Notes on a helical minibinder against a viral macro domain

The target is a macro domain-containing protein from Mukerjeevirus, and the sequence below may be only one domain of it. Macro domains are a widespread protein family, best known for binding ADP-ribose and related molecules.

Target sequence: MIVDYVNGDLVTMLHNAQYSKTSPMVMVHGCNCQKTMGAGIARQLANFCPAIENADNRMPTPILGTYSVYNCPQFTVINMYTQAKTSRNTRQVNYAAVGKGFMTVNDIWQGHIIYIPRIGAGLGLGNWEWIEAIINDATPDVDIVVVDFAKGIDPRL

The binder is a minibinder of 85 residues, built from short helices joined by loops. Each change below is made on the best design so far, which we call the incumbent.

Starting binder sequence: MSDSLLSLLSRSSVFSKFSKKEREEILKFAKKDGDDSILWFLEKLNEYKDNPKQVLTYLNILIEVLENEGQEDLVKILKKVVKKI

Predicted structure:
């Protein structure tokens, strides 16, 4: 379940995880099924580590509620397919896809701390109160920390 | 698989708060749902059938989803059930 809200920069946190000798960092972000990392945290992740985008590109037909994974010894980035397409003027986040995706995350990453942005609430135009309720219901066995953007800040330090 | 699952859900204590006609309308729409979102919400309502707070949470989310899809008749049906809880 969501256990904390912190101010930080997920890309800075991933960069710093490369130098950690403790548990690897795990994060989730929302992706569209058209496989475009064109804006927001997704573009920042692709610029930081192109292999994250390559994991998305290797999905021939992304399905709502599934994900692609980039994994290395220092961190794991989960590209969760939470919307079918992009639009600026209608809600694009699929609430059921968020629920299905996080249920699988709960089963695979039990005992991990998982870092997320406010998935589906920004450009996806979703209601964060509903998304939070769905995530909390789907994830009884993992600790989730929501990271609200603060440039260059690592809240773990 | 969807017909078998929808039949199971129609026997739940939460789904029994709908009239037979209302249940048929909801199930007909869930069968047409291309991304299985409605089916997923029906599964959640059945899972939490003995938890009124969680039932209300998922009913309110489903109402928002259906309102955004222009499904006014289904929204009216769901709002009637919310009043019964």
């Amino acid at each position: 379940m969501i256990v904390d809200y912190v101010n930080g920069d997920l890309v800075t946190m991933l960069h710093n995880a490369q130098y950690s000798k403790t548990s690897p960092m795990v994060m989730v972000h929302g992706c569209n099924c058209q496989k475009t990392m064109g804006a927001g945290i997704a573009r920042q992740l692709a610029n930081f580590c192109p292999a994250i985008e390559n994991a998305d590109n290797r999905m021939p037909t992304p399905i709502l509620g599934t994900y692609s994974v980039y994994n290395c010894p220092q961190f794991t980035v989960i590209n969760m397919y939470t919307q079918a397409k992009t639009s600026r003027n209608t809600r694009q986040v699929n609430y059921a896809a968020v629920g299905k995706g996080f249920m699988t995350v709960n089963d695979i990453w039990q005992g991990h701390i998982i870092y997320i942005p406010r998935i589906g609430a920004g450009l996806g135009l979703g209601n964060w109160e509903w998304i939070e309720a769905i995530i909390n219901d789907a994830t009884p066995d993992v600790d989730i920390v929501v990271v609200d953007f603060a440039k260059g800040i690592d809240p773990r330090l | 698989m969807s017909d078998s699952l929808l039949s199971l859900l129609s026997r739940s204590s939460v789904f029994s708060k709908f009239s037979k006609k209302e249940r048929e309308e909801i199930l007909k729409f869930a069968k047409k749902d291309g991304d299985d979102s409605i089916l997923w919400f029906l599964e959640k309502l059945n899972e939490y059938k003995d938890n009124p707070k969680q039932v209300l949470t998922y009913l309110n989310i489903l109402i928002e989803v259906l309102e955004n899809e222009g499904q006014e008749d289904l929204v009216k049906i769901l709002k009637k059930v919310v009043k019964k809880i």

The site on the target is mostly helical. Y95, A96, G99, K100 and M103 line one part of it, and W130, A133, I134 and D137 line another. The loop residues L64, R88, R91 and N94 complete it. The surface is therefore mixed: aromatic and greasy patches, positive charge at K100, R88 and R91, and negative charge at D137.

The starting binder meets this site with its helices 3 and 4. On helix 3, W40 lies over the target's A96, G99, K100 and I134, while K44 forms a salt bridge with D137. Y48, further along, touches D137 and hydrogen-bonds to it, as does Y58 on helix 4. The binder's E47 brings a like charge close to that same aspartate. On helix 4, I61 rests against Y95, W130 and I134, and E64 hydrogen-bonds to Y95 and W130. Just before and at the start of helix 3, D35 and S37 hydrogen-bond to N94.

Structures and outcomes alike come from a prediction model, not from any laboratory measurement.

With Y48N, predicted binding improves, and this variant becomes the incumbent. Position 48 is on helix 3, facing the target's D137. Tyrosine both touches and hydrogen-bonds to D137; asparagine keeps only the hydrogen bond. Nearby, W40 now reaches M103, F41 reaches Y95, and the backbone of D35 hydrogen-bonds to K100, although K44 loses its salt bridge with D137 and E64 its hydrogen bond to Y95. A likely reason is size: asparagine is smaller yet still polar, so it can hold the aspartate while taking up less room.

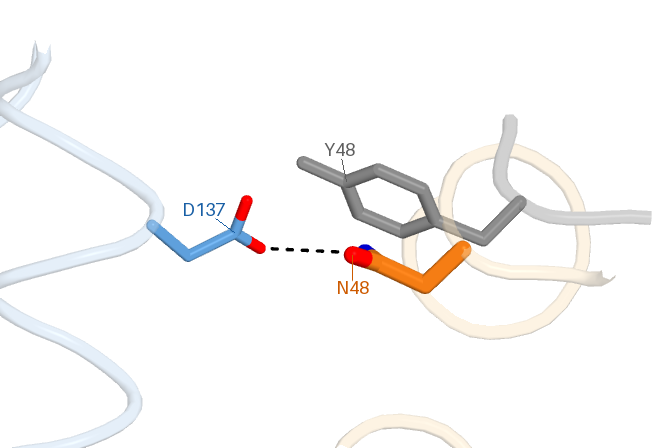
Close-up of Y48N beside the target's D137, with the old side chain gray, the new one orange and the target's residues blue. Dashes in these pictures mark polar contacts in a single prediction; the discussion ignores those that don't recur across predictions.

Binding strength for the E64K variant seems lower than the incumbent's in the model, so the incumbent stays. Position 64 is on helix 4, where glutamate pairs with the target's R91 and lies against W130. Lysine reverses the charge, and the whole binder is predicted to sit differently, with K64 now against A133 and in a salt bridge with D137. Probably the positive charge is unwelcome beside R91, and the new partner does not make up for the lost arrangement.

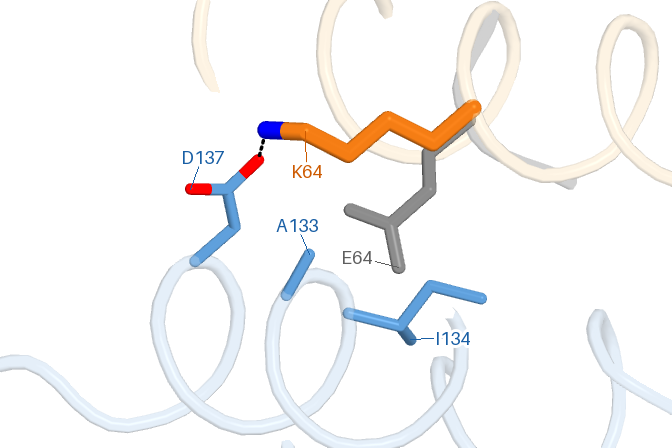
Close-up of E64K, with the old binder laid onto the new pose, near the target's A133, I134 and D137.

Against the incumbent, the variant carrying F41Y and K44R wins on predicted affinity and takes its place. Both positions are on helix 3. F41 already rests on the target's Y95 and A96; tyrosine keeps those contacts and adds a hydrogen bond from its side chain to the backbone of A96. K44 had only slight contact with M103 and D137, whereas arginine lies against M103 and forms a salt bridge with D137. Q54 and T57 on helix 4 also gain contact with A133. Each change adds a polar interaction without giving up a contact, which may explain the gain, but the pair arrives together and the credit cannot be divided.

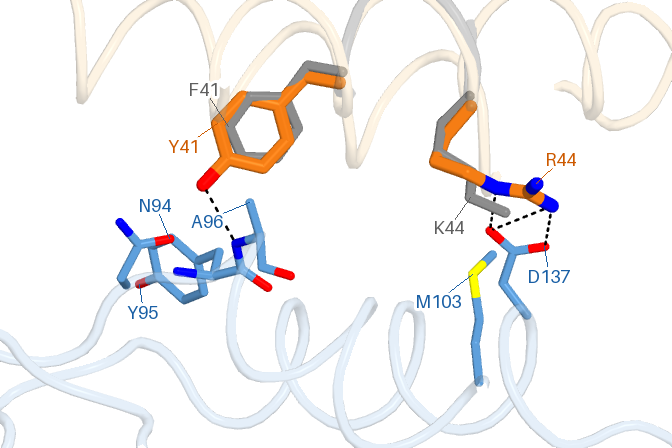
Close-up of F41Y and K44R, with the target's N94, Y95, A96, M103 and D137.

Should the binder carry D36S and Q54L, its predicted affinity for the target holds about steady, and the incumbent is kept. Position 36, in the loop before helix 3, makes only marginal contact with the target's K100 before and after. On helix 4, Q54 touches A133 and hydrogen-bonds to its backbone. Leucine cannot make that bond, but it touches D137 as well as A133, while T57 loses its contact with A133. The gain in greasy contact perhaps offsets the lost hydrogen bond.

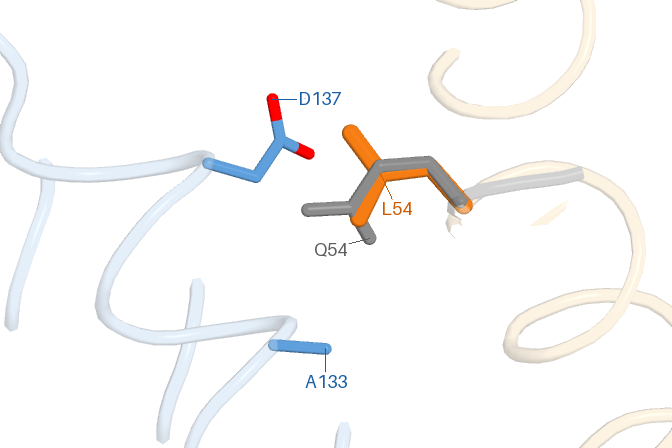
Close-up of Q54L, with the target's A133 and D137.

With I61F, predicted binding weakens greatly, and the incumbent stays. I61 sits on helix 4 against the target's Y95, W130 and I134. Phenylalanine touches the same residues, yet T57 and E64 both lose their contact with W130. The larger ring may be too bulky for a place that isoleucine fills well, pushing its neighbours off the tryptophan.

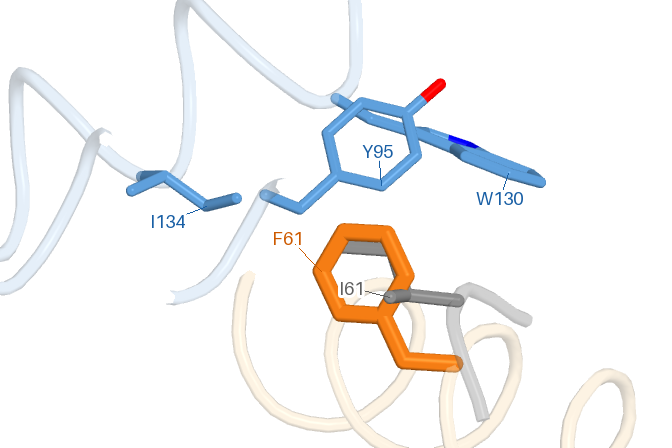
Close-up of I61F among the target's Y95, W130 and I134.

Binding strength for the E64Q variant seems about level with the incumbent's in the model, and the incumbent is unchanged. This is helix 4 again, with glutamate paired to the target's R91 and resting on W130. Glutamine is nearly the same size but neutral: the salt bridge goes and the contact with W130 remains. The prediction suggests that this charge pair adds little on its own.

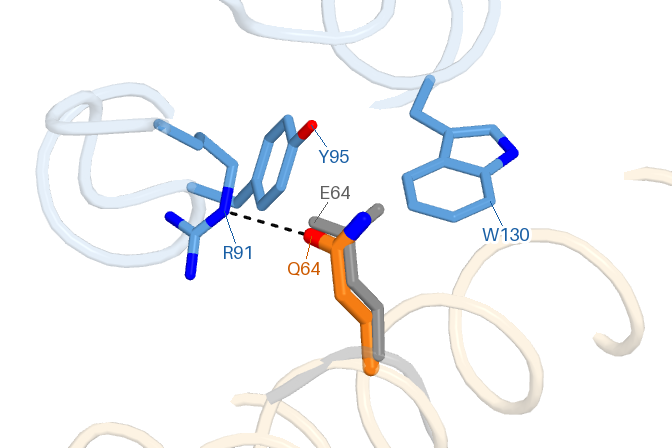
Close-up of E64Q, with the target's R91, Y95 and W130.

Against the incumbent, the variant carrying L9Y and E64N roughly ties on predicted affinity, so nothing is carried forward. Position 9, on helix 1, has no lasting contact with the target as leucine or as tyrosine. At position 64, asparagine is shorter than glutamate and uncharged; it gives up the salt bridge with R91 but still lies against W130. As with glutamine, keeping the tryptophan contact may be enough here.

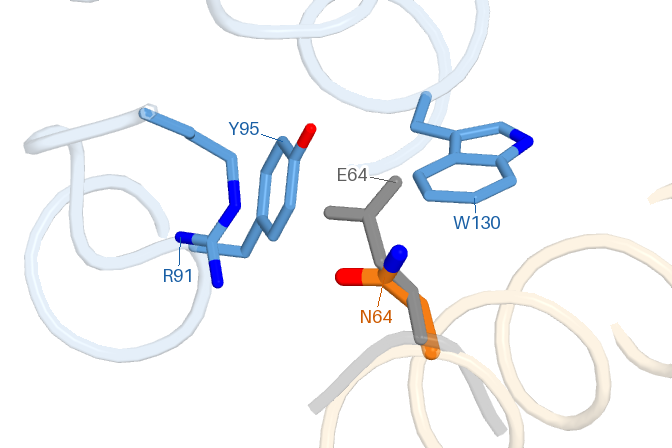
Close-up of E64N, with the target's R91, Y95 and W130.

Should the binder carry S13K, its predicted affinity for the target stays about the same, and the incumbent remains. Position 13 is in a loop away from the interface. Neither the small serine nor the long, positive lysine settles against any target residue, so a flat result is what distance alone would lead us to expect.

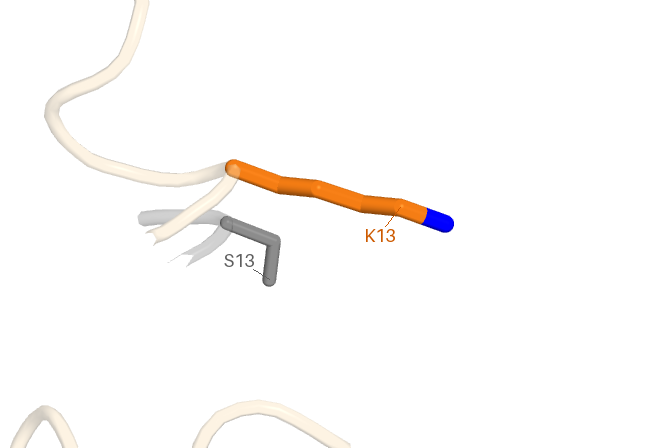
Close-up of S13K, where no target residue is close enough to be drawn.

With Q54L on its own, predicted binding holds about steady, and the incumbent is kept. The leucine again gives up the hydrogen bond to the backbone of the target's A133, stays against A133 and adds contact with D137. Without D36S alongside, the exchange still looks even: a polar interaction lost, some greasy surface gained.

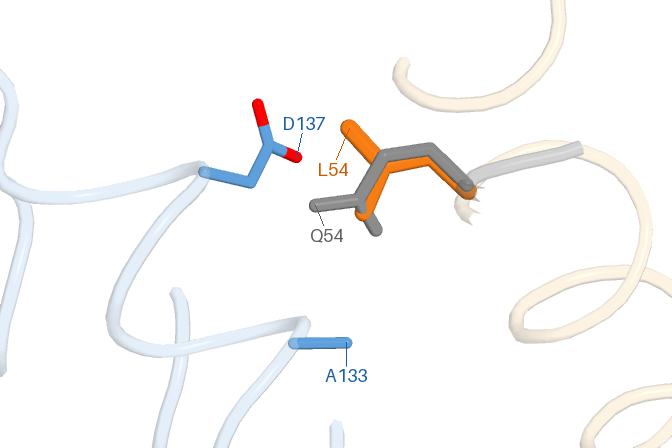
Close-up of Q54L as a single change, with the target's A133 and D137.

Binding strength for the variant with W40S and R44A seems far lower than the incumbent's in the model, so the incumbent stays. Both residues are on helix 3. W40 covers the target's A96, G99, K100 and M103, and R44 touches M103 and pairs with D137. Serine and alanine are much smaller, and the model no longer places the binder with confidence, so no new contacts can be read. Losing a large aromatic and a long positive chain together is a plausible cause, but the two losses cannot be separated.

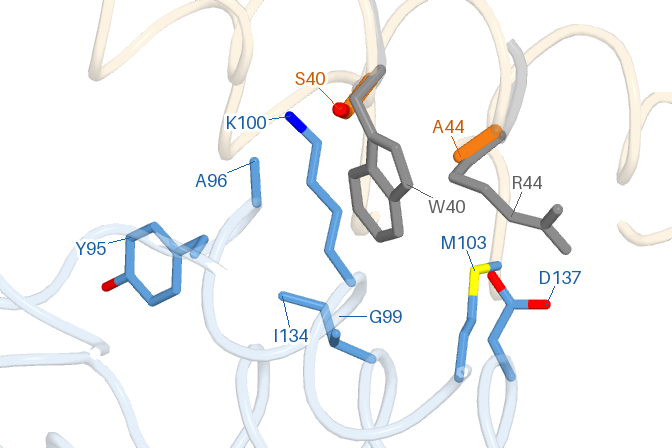
Close-up of W40S and R44A, laid onto the earlier design's pose, with the target's Y95, A96, G99, K100, M103, I134 and D137.

Against the incumbent, the variant carrying S37I and R44T loses heavily on predicted affinity and is not carried forward. S37, at the start of helix 3, hydrogen-bonds to the target's N94, which isoleucine's side chain cannot do. Threonine at position 44 has neither the length nor the charge of arginine, which pairs with D137. Here too the binder's placement becomes uncertain. Either loss could contribute, and this variant does not tell us which matters more.

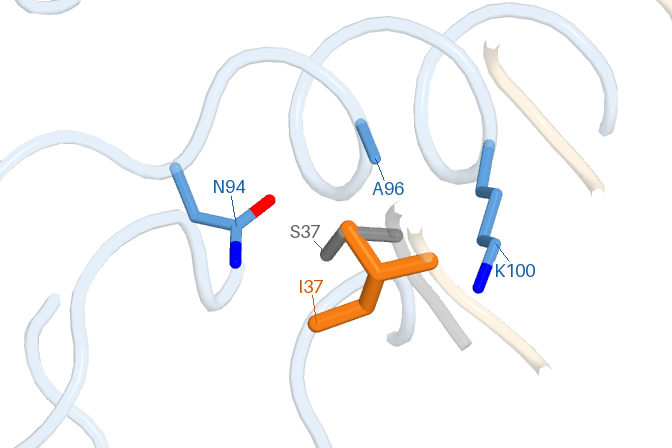
Close-up of S37I, laid onto the earlier design's pose, with the target's N94, A96 and K100.

Should the binder carry R44L, its predicted affinity for the target falls sharply, and the incumbent stays. This time position 44 changes alone. Leucine keeps no lasting contact with the target, so the touch on M103 and the salt bridge with D137 both disappear. On helix 4, Q54 and T57 lose their contacts with A133, while E64 gains one with R91. The missing positive charge opposite D137 is the likeliest reason.

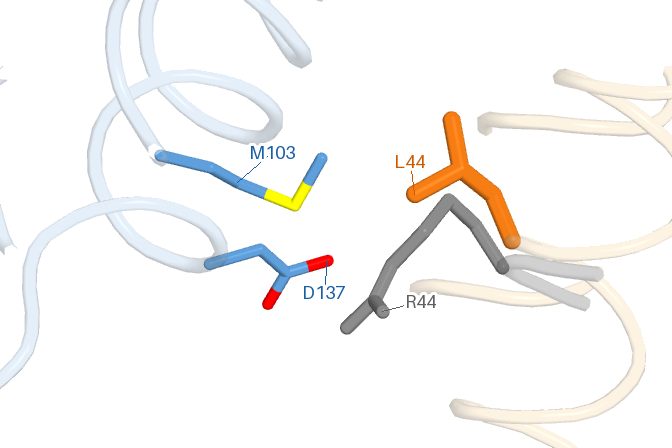
Close-up of R44L, with the target's M103 and D137.

With E25A and W40F, predicted binding holds about steady, and the incumbent is kept. Position 25, on helix 2, has no lasting contact with the target before or after. On helix 3, phenylalanine lies over A96, G99, K100 and M103, just as tryptophan does. It is smaller but still aromatic and greasy, which seems sufficient for this patch.

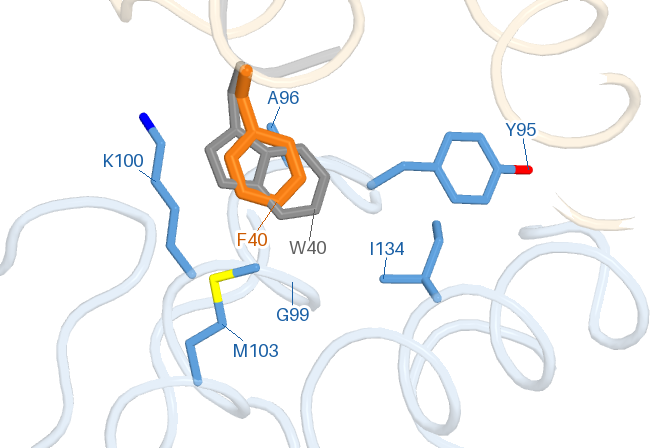
Close-up of W40F, with the target's Y95, A96, G99, K100, M103 and I134.

Binding strength for the Q54H variant seems about level with the incumbent's in the model, and the incumbent is unchanged. On helix 4, histidine gives up glutamine's hydrogen bond to the backbone of the target's A133, but stays against A133 and also touches D137. Next to it, K53 gains a salt bridge with the target's E132. The new contacts may simply balance the lost one.

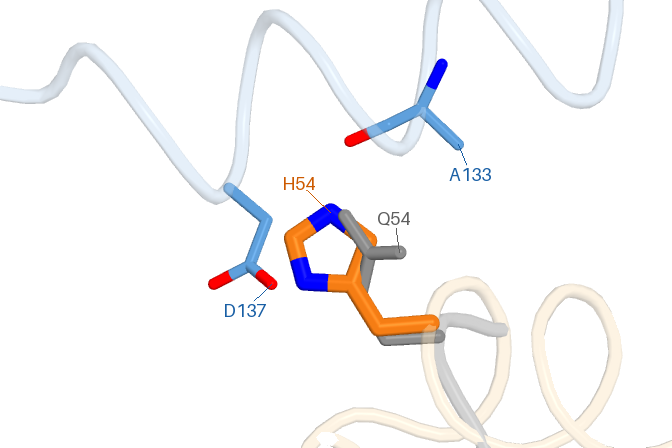
Close-up of Q54H, with the target's A133 and D137.

Against the incumbent, the E64D variant roughly ties on predicted affinity, so the incumbent stays. Aspartate is shorter than glutamate but carries the same negative charge. It keeps both the salt bridge with the target's R91 and the contact with W130, which fits the lack of any clear effect.

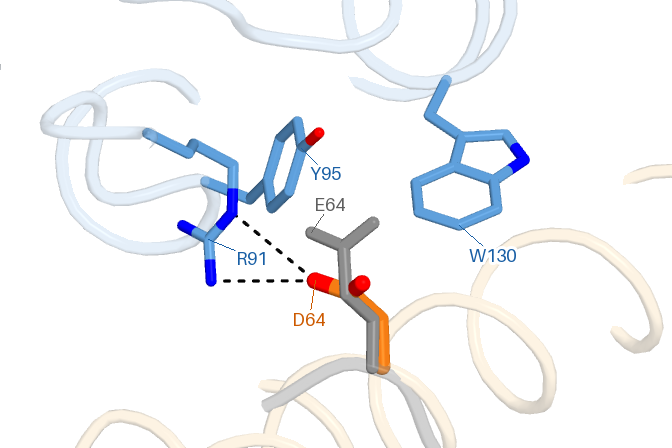
Close-up of E64D, with the target's R91, Y95 and W130.

Should the binder carry W40F alone, its predicted affinity for the target holds about steady, and the incumbent remains. The phenylalanine touches the same A96, G99, K100 and M103 as tryptophan. With position 25 left as it was, the reading is the same: an aromatic ring of either size appears to serve here.

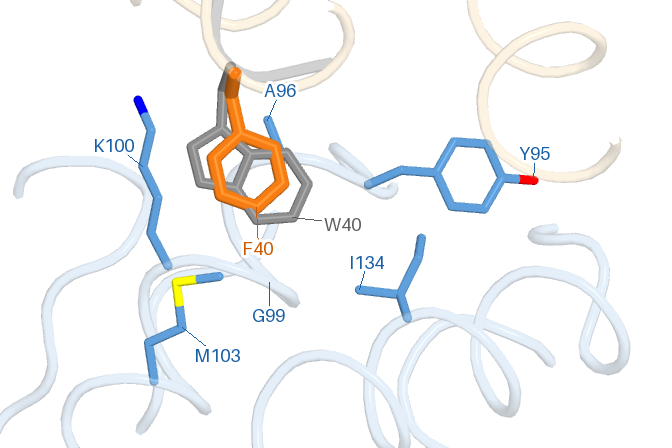
Close-up of W40F as a single change, with the target's Y95, A96, G99, K100, M103 and I134.

With W40D, predicted binding weakens, and the incumbent is kept. Aspartate is small and charged, and of the surface that tryptophan covers it touches only A96, losing G99, K100 and M103. A negative charge near K100 might have helped, but it probably cannot replace the broad greasy contact.

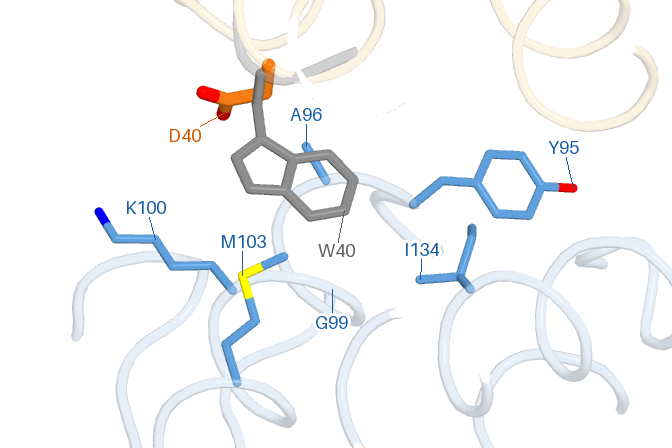
Close-up of W40D, with the target's Y95, A96, G99, K100, M103 and I134.

The best design overall is therefore the starting binder with Y48N, F41Y and K44R, and its predicted binding is far stronger than the start's.

Final binder sequence: MSDSLLSLLSRSSVFSKFSKKEREEILKFAKKDGDDSILWYLERLNENKDNPKQVLTYLNILIEVLENEGQEDLVKILKKVVKKI

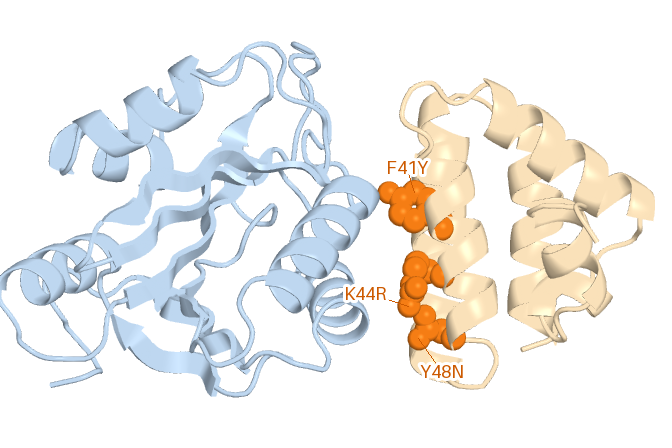
The whole final complex, with the target pale blue, the binder pale orange, and the side chains that differ from the start shown as orange spheres.

What does this target want from a binder? The predictions favor a helix 3 that lays an aromatic residue at position 40 over A96, G99, K100 and M103. Tryptophan and phenylalanine serve about equally, and aspartate does not. Position 44 wants a long, positive side chain to meet D137: leucine alone is predicted to be very costly, and the variants with alanine or threonine there also fail badly, though each carries a second change. At position 48, small, polar asparagine is favored over tyrosine. Tyrosine at 41 looks useful for its added hydrogen bond, but it was only tried together with K44R. Serine at 37 is worth keeping for its bond to N94, with the same caution, since its replacement came with R44T.

On helix 4, position 61 favors isoleucine against Y95, W130 and I134, and phenylalanine is best avoided. Position 64 should rest on W130 and accepts negative or neutral polar side chains, but lysine, with its positive charge near R91, is disfavored. Position 54 is forgiving: glutamine, leucine and histidine all stay against A133 and come out about even. Changes far from the interface, such as S13K, are expected to do little for binding.